Side-chain changes in a minibinder against a bacterial acyl-CoA thioesterase

The target was a bacterial acyl-CoA thioesterase: MPVTDPSATPFTPRASRVEAVHIVLPGQTNALGTIFGGTLMQWIDVAGAIAAARHAQGPVVTASMDRLHFLRPVRLGEVVIVQAQVNYAARTSLEVGVRVLAEDQRTRHQVQATRAYLTFVAIDDHGRPRPVPALLSETPEDERRLAAATRRRASRLAERHEMEVRDADLRGPTVGEGSR

The starting minibinder was: GFEFDFRSFDAISKAMKYKELQRYEIDDNTILKVLRKGNKLLVTLTQNGRDYSFTFTVEDFLAMQ

This is the structural model for those sequences.
Amino acid sequence: MPVTDPSATPFTPRASRVEAVHIVLPGQTNALGTIFGGTLMQWIDVAGAIAAARHAQGPVVTASMDRLHFLRPVRLGEVVIVQAQVNYAARTSLEVGVRVLAEDQRTRHQVQATRAYLTFVAIDDHGRPRPVPALLSETPEDERRLAAATRRRASRLAERHEMEVRDADLRGPTVGEGSR
Amino acid sequence: GFEFDFRSFDAISKAMKYKELQRYEIDDNTILKVLRKGNKLLVTLTQNGRDYSFTFTVEDFLAMQ
Repeated sequence: MPVTDPSATPFTPRASRVEAVHIVLPGQTNALGTIFGGTLMQWIDVAGAIAAARHAQGPVVTASMDRLHFLRPVRLGEVVIVQAQVNYAARTSLEVGVRVLAEDQRTRHQVQATRAYLTFVAIDDHGRPRPVPALLSETPEDERRLAAATRRRASRLAERHEMEVRDADLRGPTVGEGSR
Repeated sequence: GFEFDFRSFDAISKAMKYKELQRYEIDDNTILKVLRKGNKLLVTLTQNGRDYSFTFTVEDFLAMQ
């Protein structure tokens, strides 16, 4: 049995940290030798899911990936370091920040190539949303990430609602003023 | 998980020319919806009965190509 009440000691962002390492291989790039975006997105999703699952203490599913920011191309033969950490915990959902570093194998110089924020939902054995442990902010950086993640969540919900409205309008033939 | 293949990226590239929501049936199990709002691309991928939401900037999306 636990010595302490887990609900009285929430998990920290640092406890959720993940680092995954890849090398860009032939077959993972376009004709210009730049990693295919879908491959990079999959690496980001996997690392994010592991970080989310560590905090949730169980399985999660991806709900969104936003603010995907590509700072520079990632090329054939580079080492790709994917770093993930939980920024925010709601009742059943988590936001994970992901940073991607590209490393030149010859020089060992690293630059940040990509950044993204993902939302995951913790699920039970029936695939339904379930509560997650609270997040304990330890540092001023944790608090800044939490505040920023809270703003991103509000924007994400508003954008999802707009998509739903626009999709409903699309289902009929429309030349309505907003659509025209 | 989800899968973002070349057809999905091609659809987004076409969709970003329009202000209205664009809907693409990529295959029997995959629907992509794209709405461009200024420099943002709001994307919903419905795949195998699950919805995934994505947000890109136009600049970042083009840099992936």

All structures and binding outcomes here were predicted by a model, not measured.

The first variant, F9→L, was predicted to be neutral against the starting design, which remained the reference. In the binder's first helix, F9 had rested against target G37, G38 and M41, whereas leucine made no lasting contact. The ring apparently contributed little in this setting.

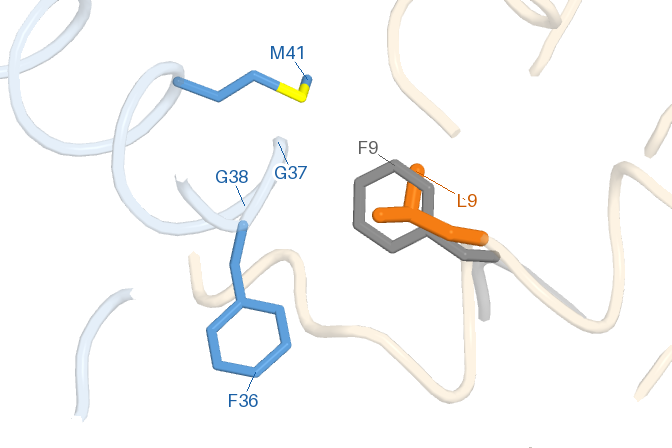
F9→L beside target F36, G37, G38 and M41, with the old side chain gray, the new one orange and target residues blue. These views use one predicted model apiece and draw its polar contacts as dashes; the discussion ignores those that don't recur across predictions.

F54→V + D60→Q came out far behind in the prediction. In the binder's fourth strand, F54 had spanned target M41 and M65, but the shorter valine reached only M41. In the second helix, glutamine still lay against target H69 and F70, but exchanged aspartate's hydrogen bonds to H69 and the F70 backbone for one to the L68 backbone. Binder F9 also lost target G37 and M41. Either change could have been responsible.

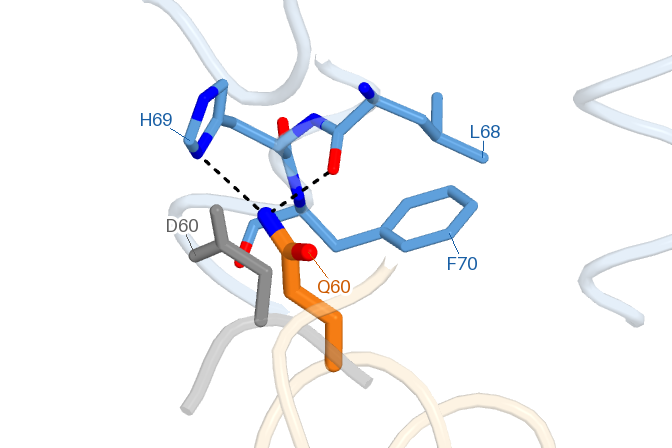
D60→Q beside target L68, H69 and F70.

With F2→M + K33→S, the design was less likely to bind, by the model. The binder's loop residue F2 had touched target M41, D45, T62 and M65, of which methionine kept only D45. In the second strand, serine merely grazed target M163 and D167 and could not replace the salt bridge from K33 to D167. Aromatic packing and a charge pair disappeared together, so their costs could not be separated.

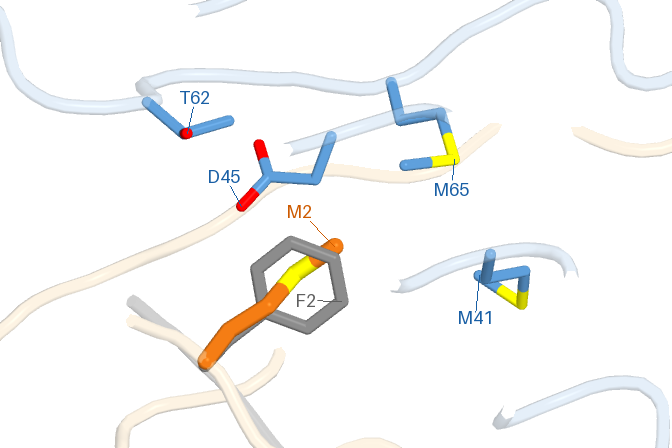
F2→M among target M41, D45, T62 and M65.

K37→R came out about level with the reference and was not kept. Arginine preserved the salt bridge from the second strand to target E162, but lost the packing against it and lay near the positive target R166, which binder L35 no longer touched. Either basic side chain seemed adequate here.

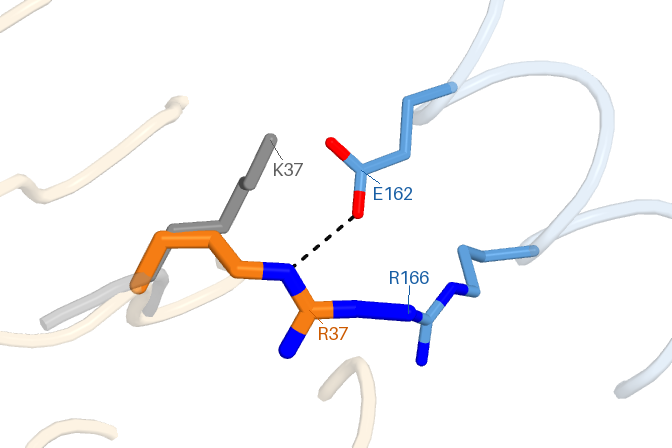
K37→R near target E162 and R166.

T55→S was predicted to be beneficial, and this variant became the reference. Threonine, in the fourth strand, had paired its backbone with those of target M65 and R67 while leaning on D66. Serine gave up the D66 contact but kept the pairing and added hydrogen bonds to the backbones of target R67 and L68. Binder Q65 also gained a backbone hydrogen bond to target N30. Removing threonine's methyl group may have let the strand settle more favorably.

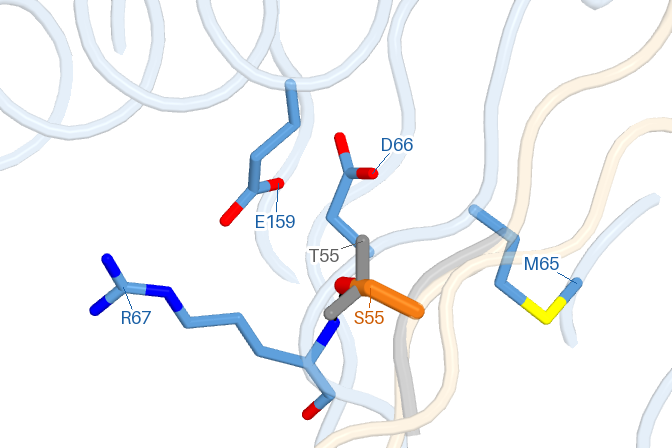
T55→S with target M65, D66, R67 and E159.

F4→M + Q65→M came out ahead in the prediction, and both changes were carried forward. At binder loop position 4, methionine lay against target M41 as phenylalanine had. At the binder's C-terminus, the backbone hydrogen bond to target N30 persisted. Binder A63 newly touched target F70, but the largely unchanged contacts did not reveal which change helped.

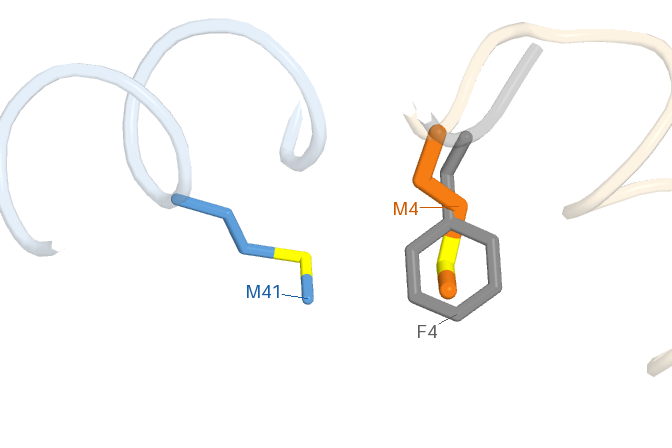
F4→M next to target M41.

By the model, D5→G + K37→Y was far less likely to bind, and the variant could not be placed reliably on the target. The binder's loop residue D5 had only brushed target F36, while K37 had formed a salt bridge with target E162. Tyrosine could not supply that charge, and glycine may have loosened the loop, but neither effect was isolated.

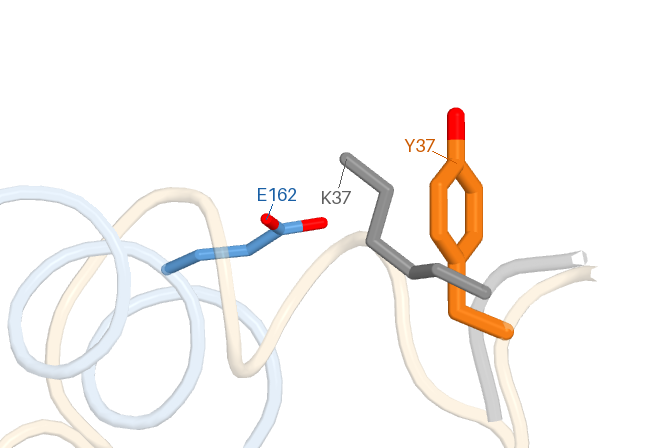
K37→Y laid onto the reference pose, with target E162.

L42→Q was predicted to be strongly deleterious. From the third strand, leucine had pressed against E159 and M163 on a target helix. Glutamine kept only E159, and binder L35 lost target E162, although binder R23 gained target L170. A polar amide was probably a poor substitute for a hydrocarbon side chain beside the nonpolar M163.

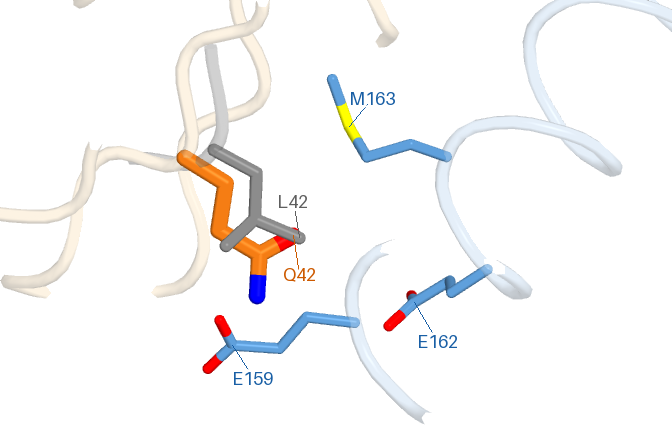
L42→Q facing target E159, E162 and M163.

The prediction put D51→R + F54→E far behind, with no dependable bound structure. Both changes lay in the fourth strand, where D51 had only skimmed target T62 and A63 and F54 had covered target M41 and M65. Burying a carboxylate against two methionines would be expected to cost much, though the charge reversal at position 51 may also have mattered.

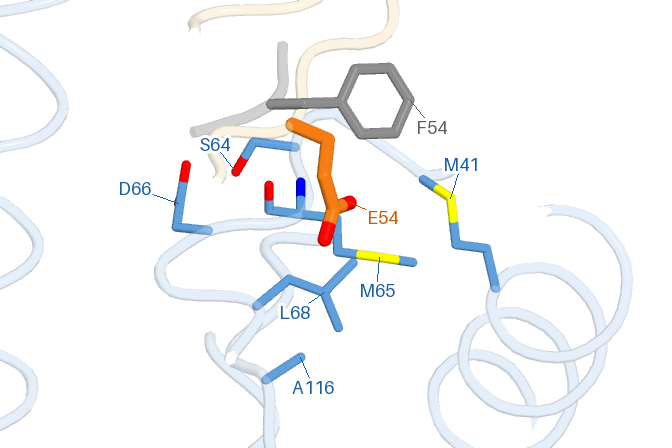
F54→E laid onto the reference pose, with target M41, S64, M65, D66, L68 and A116.

D5→Q + L21→I made the design far less likely to bind, by the model, and left its position on the target uncertain. The binder's loop residue L21 had nestled against target M163, R166 and D167, whereas D5 had scarcely reached target F36. Isoleucine is similarly nonpolar but branches nearer the backbone, so it may have fitted poorly. Alternatively, D5 may have supported the shape of its own loop.

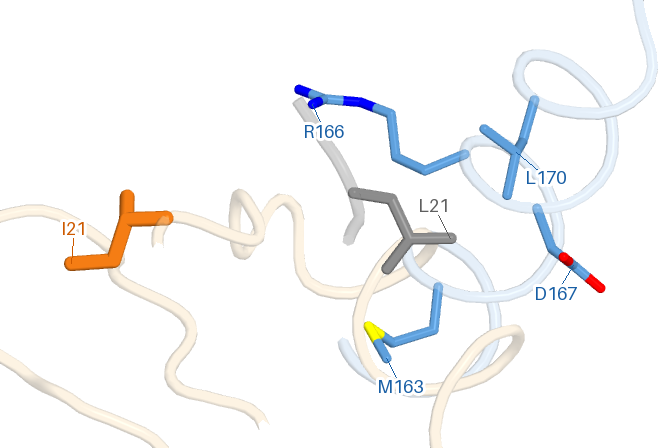
L21→I laid onto the reference pose, with target M163, R166, D167 and L170.

R50→E fell far behind the reference in the prediction. Arginine in the fourth strand had lain against target V61, while glutamate found no stable partner. Farther away, binder A63, M64 and M65 lost contacts with target F70, L68 and N30, respectively. Binder D60 gained packing against F70, and binder K40 approached the like-charged target R67. These scattered effects suggested that the charge reversal altered how the whole binder sat.

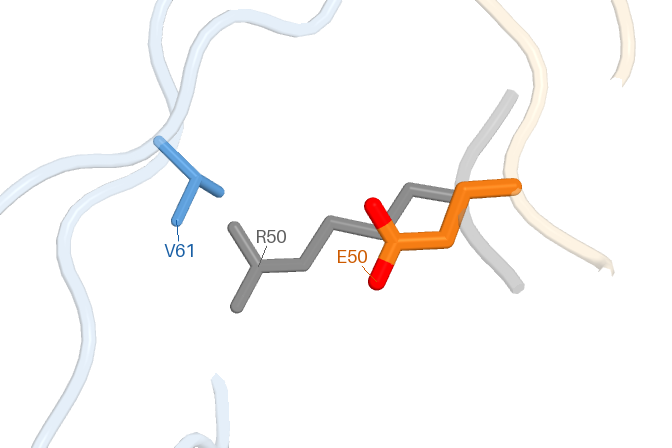
R50→E beside target V61.

A strongly deleterious effect was predicted for L42→E + D51→E, and no reliable complex emerged. The change at 51 lengthened an acid that had hardly touched the target. The change at 42 put a negative charge where leucine had met target M163 and the acidic E159. Together with L42→Q, this pointed to a need for nonpolar packing there, although this pair did not isolate it.

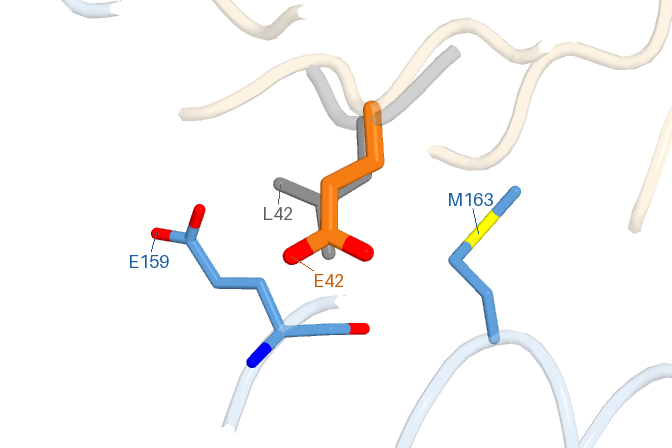
L42→E laid onto the reference pose, with target E159 and M163.

D5→L + D51→L was far less likely to bind, by the model, which found no convincing placement. The aspartates had made only glancing contact, D5 with target F36 and D51 with target T62 and A63, so lost contacts did not explain the result. One or both may have helped maintain the binder's fold.

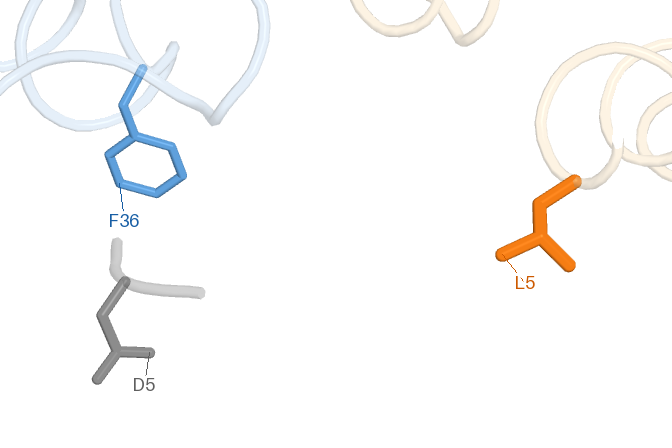
D5→L laid onto the reference pose, with target F36.

For D5→P + F56→W, the predicted effect was strongly deleterious. Proline made no persistent contact, while tryptophan in the fourth strand kept phenylalanine's contact with target L68 and added M41. Binder R23 gained target L170, but binder M4 lost M41, and binder M64 lost both L68 and a backbone hydrogen bond with target G37. The larger ring may have crowded out its neighbors, or proline may have bent the loop carrying M4.

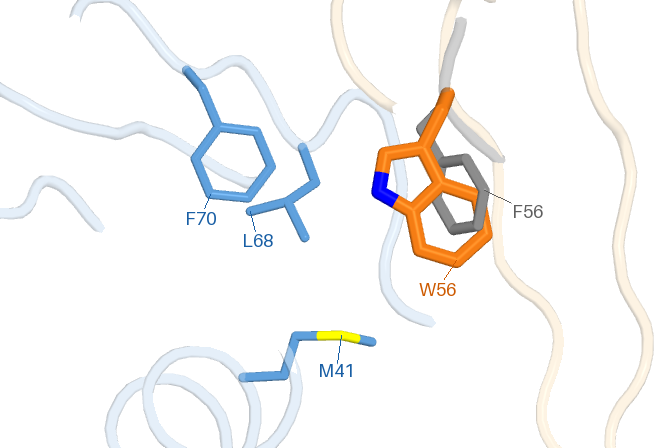
F56→W among target M41, L68 and F70.

F6→R + A63→L was more likely to bind, by the model, and became the reference. In the first helix, arginine lay against target F36, which phenylalanine had only grazed. In the second, leucine kept alanine's contact with target F70, while binder M64 lost target M41. Arginine can interact favorably with an aromatic ring, and leucine offers more nonpolar surface than alanine, so either could have supplied the gain.

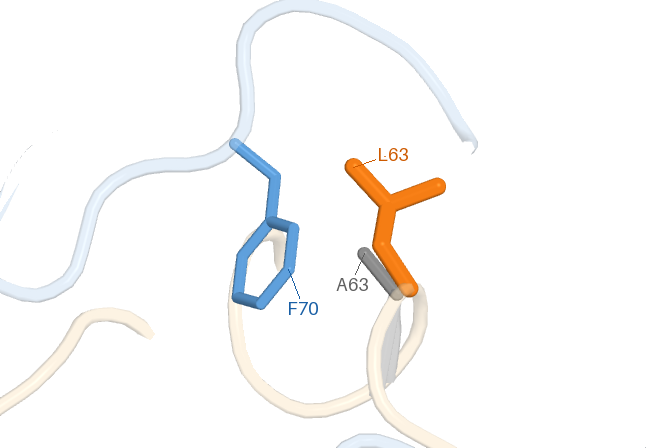
A63→L against target F70.

The best design overall carried F4→M + F6→R + T55→S + A63→L + Q65→M. It came out far ahead of the start in the prediction, with a confidently modelled interface.

Its sequence was: GFEMDRRSFDAISKAMKYKELQRYEIDDNTILKVLRKGNKLLVTLTQNGRDYSFSFTVEDFLLMM

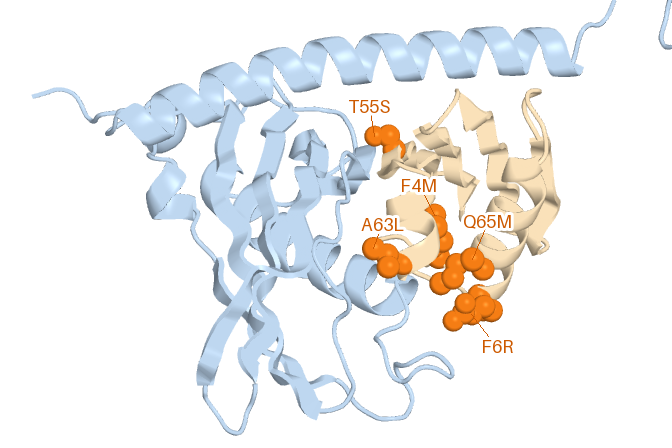
The final complex, with the target pale blue, the binder pale orange and side chains that differ from the start as orange spheres.

Against this target, the predictions favored a binder strand whose backbone, at S53 and S55, paired with target A63, M65 and R67. Serine over threonine at 55 was the only gain traced to a single change. Around that strand, the favored designs placed binder F2, M4, F54 and F56 over target M41, M65 and L68, kept R50 against target V61, and hydrogen-bonded D60 to target H69 and F70. The best design also set R6 against target F36, and the nonpolar L63 and M64 against target F70. Along the target helix, the predictions favored leucines at binder 21, 35 and 42 around target M163, bordered by basic residues at 33, 37 and 40 paired with target D167, E162 and E159.

Leucine at binder position 9 and arginine at 37 were tolerated. The predictions argued most directly against a polar side chain at 42 and an acid at 50. Replacing F2, L21, K33, F54, F56 or D60, removing the charge at 37, or altering the peripheral D5 and D51 was also disfavored, but only on the evidence of paired changes.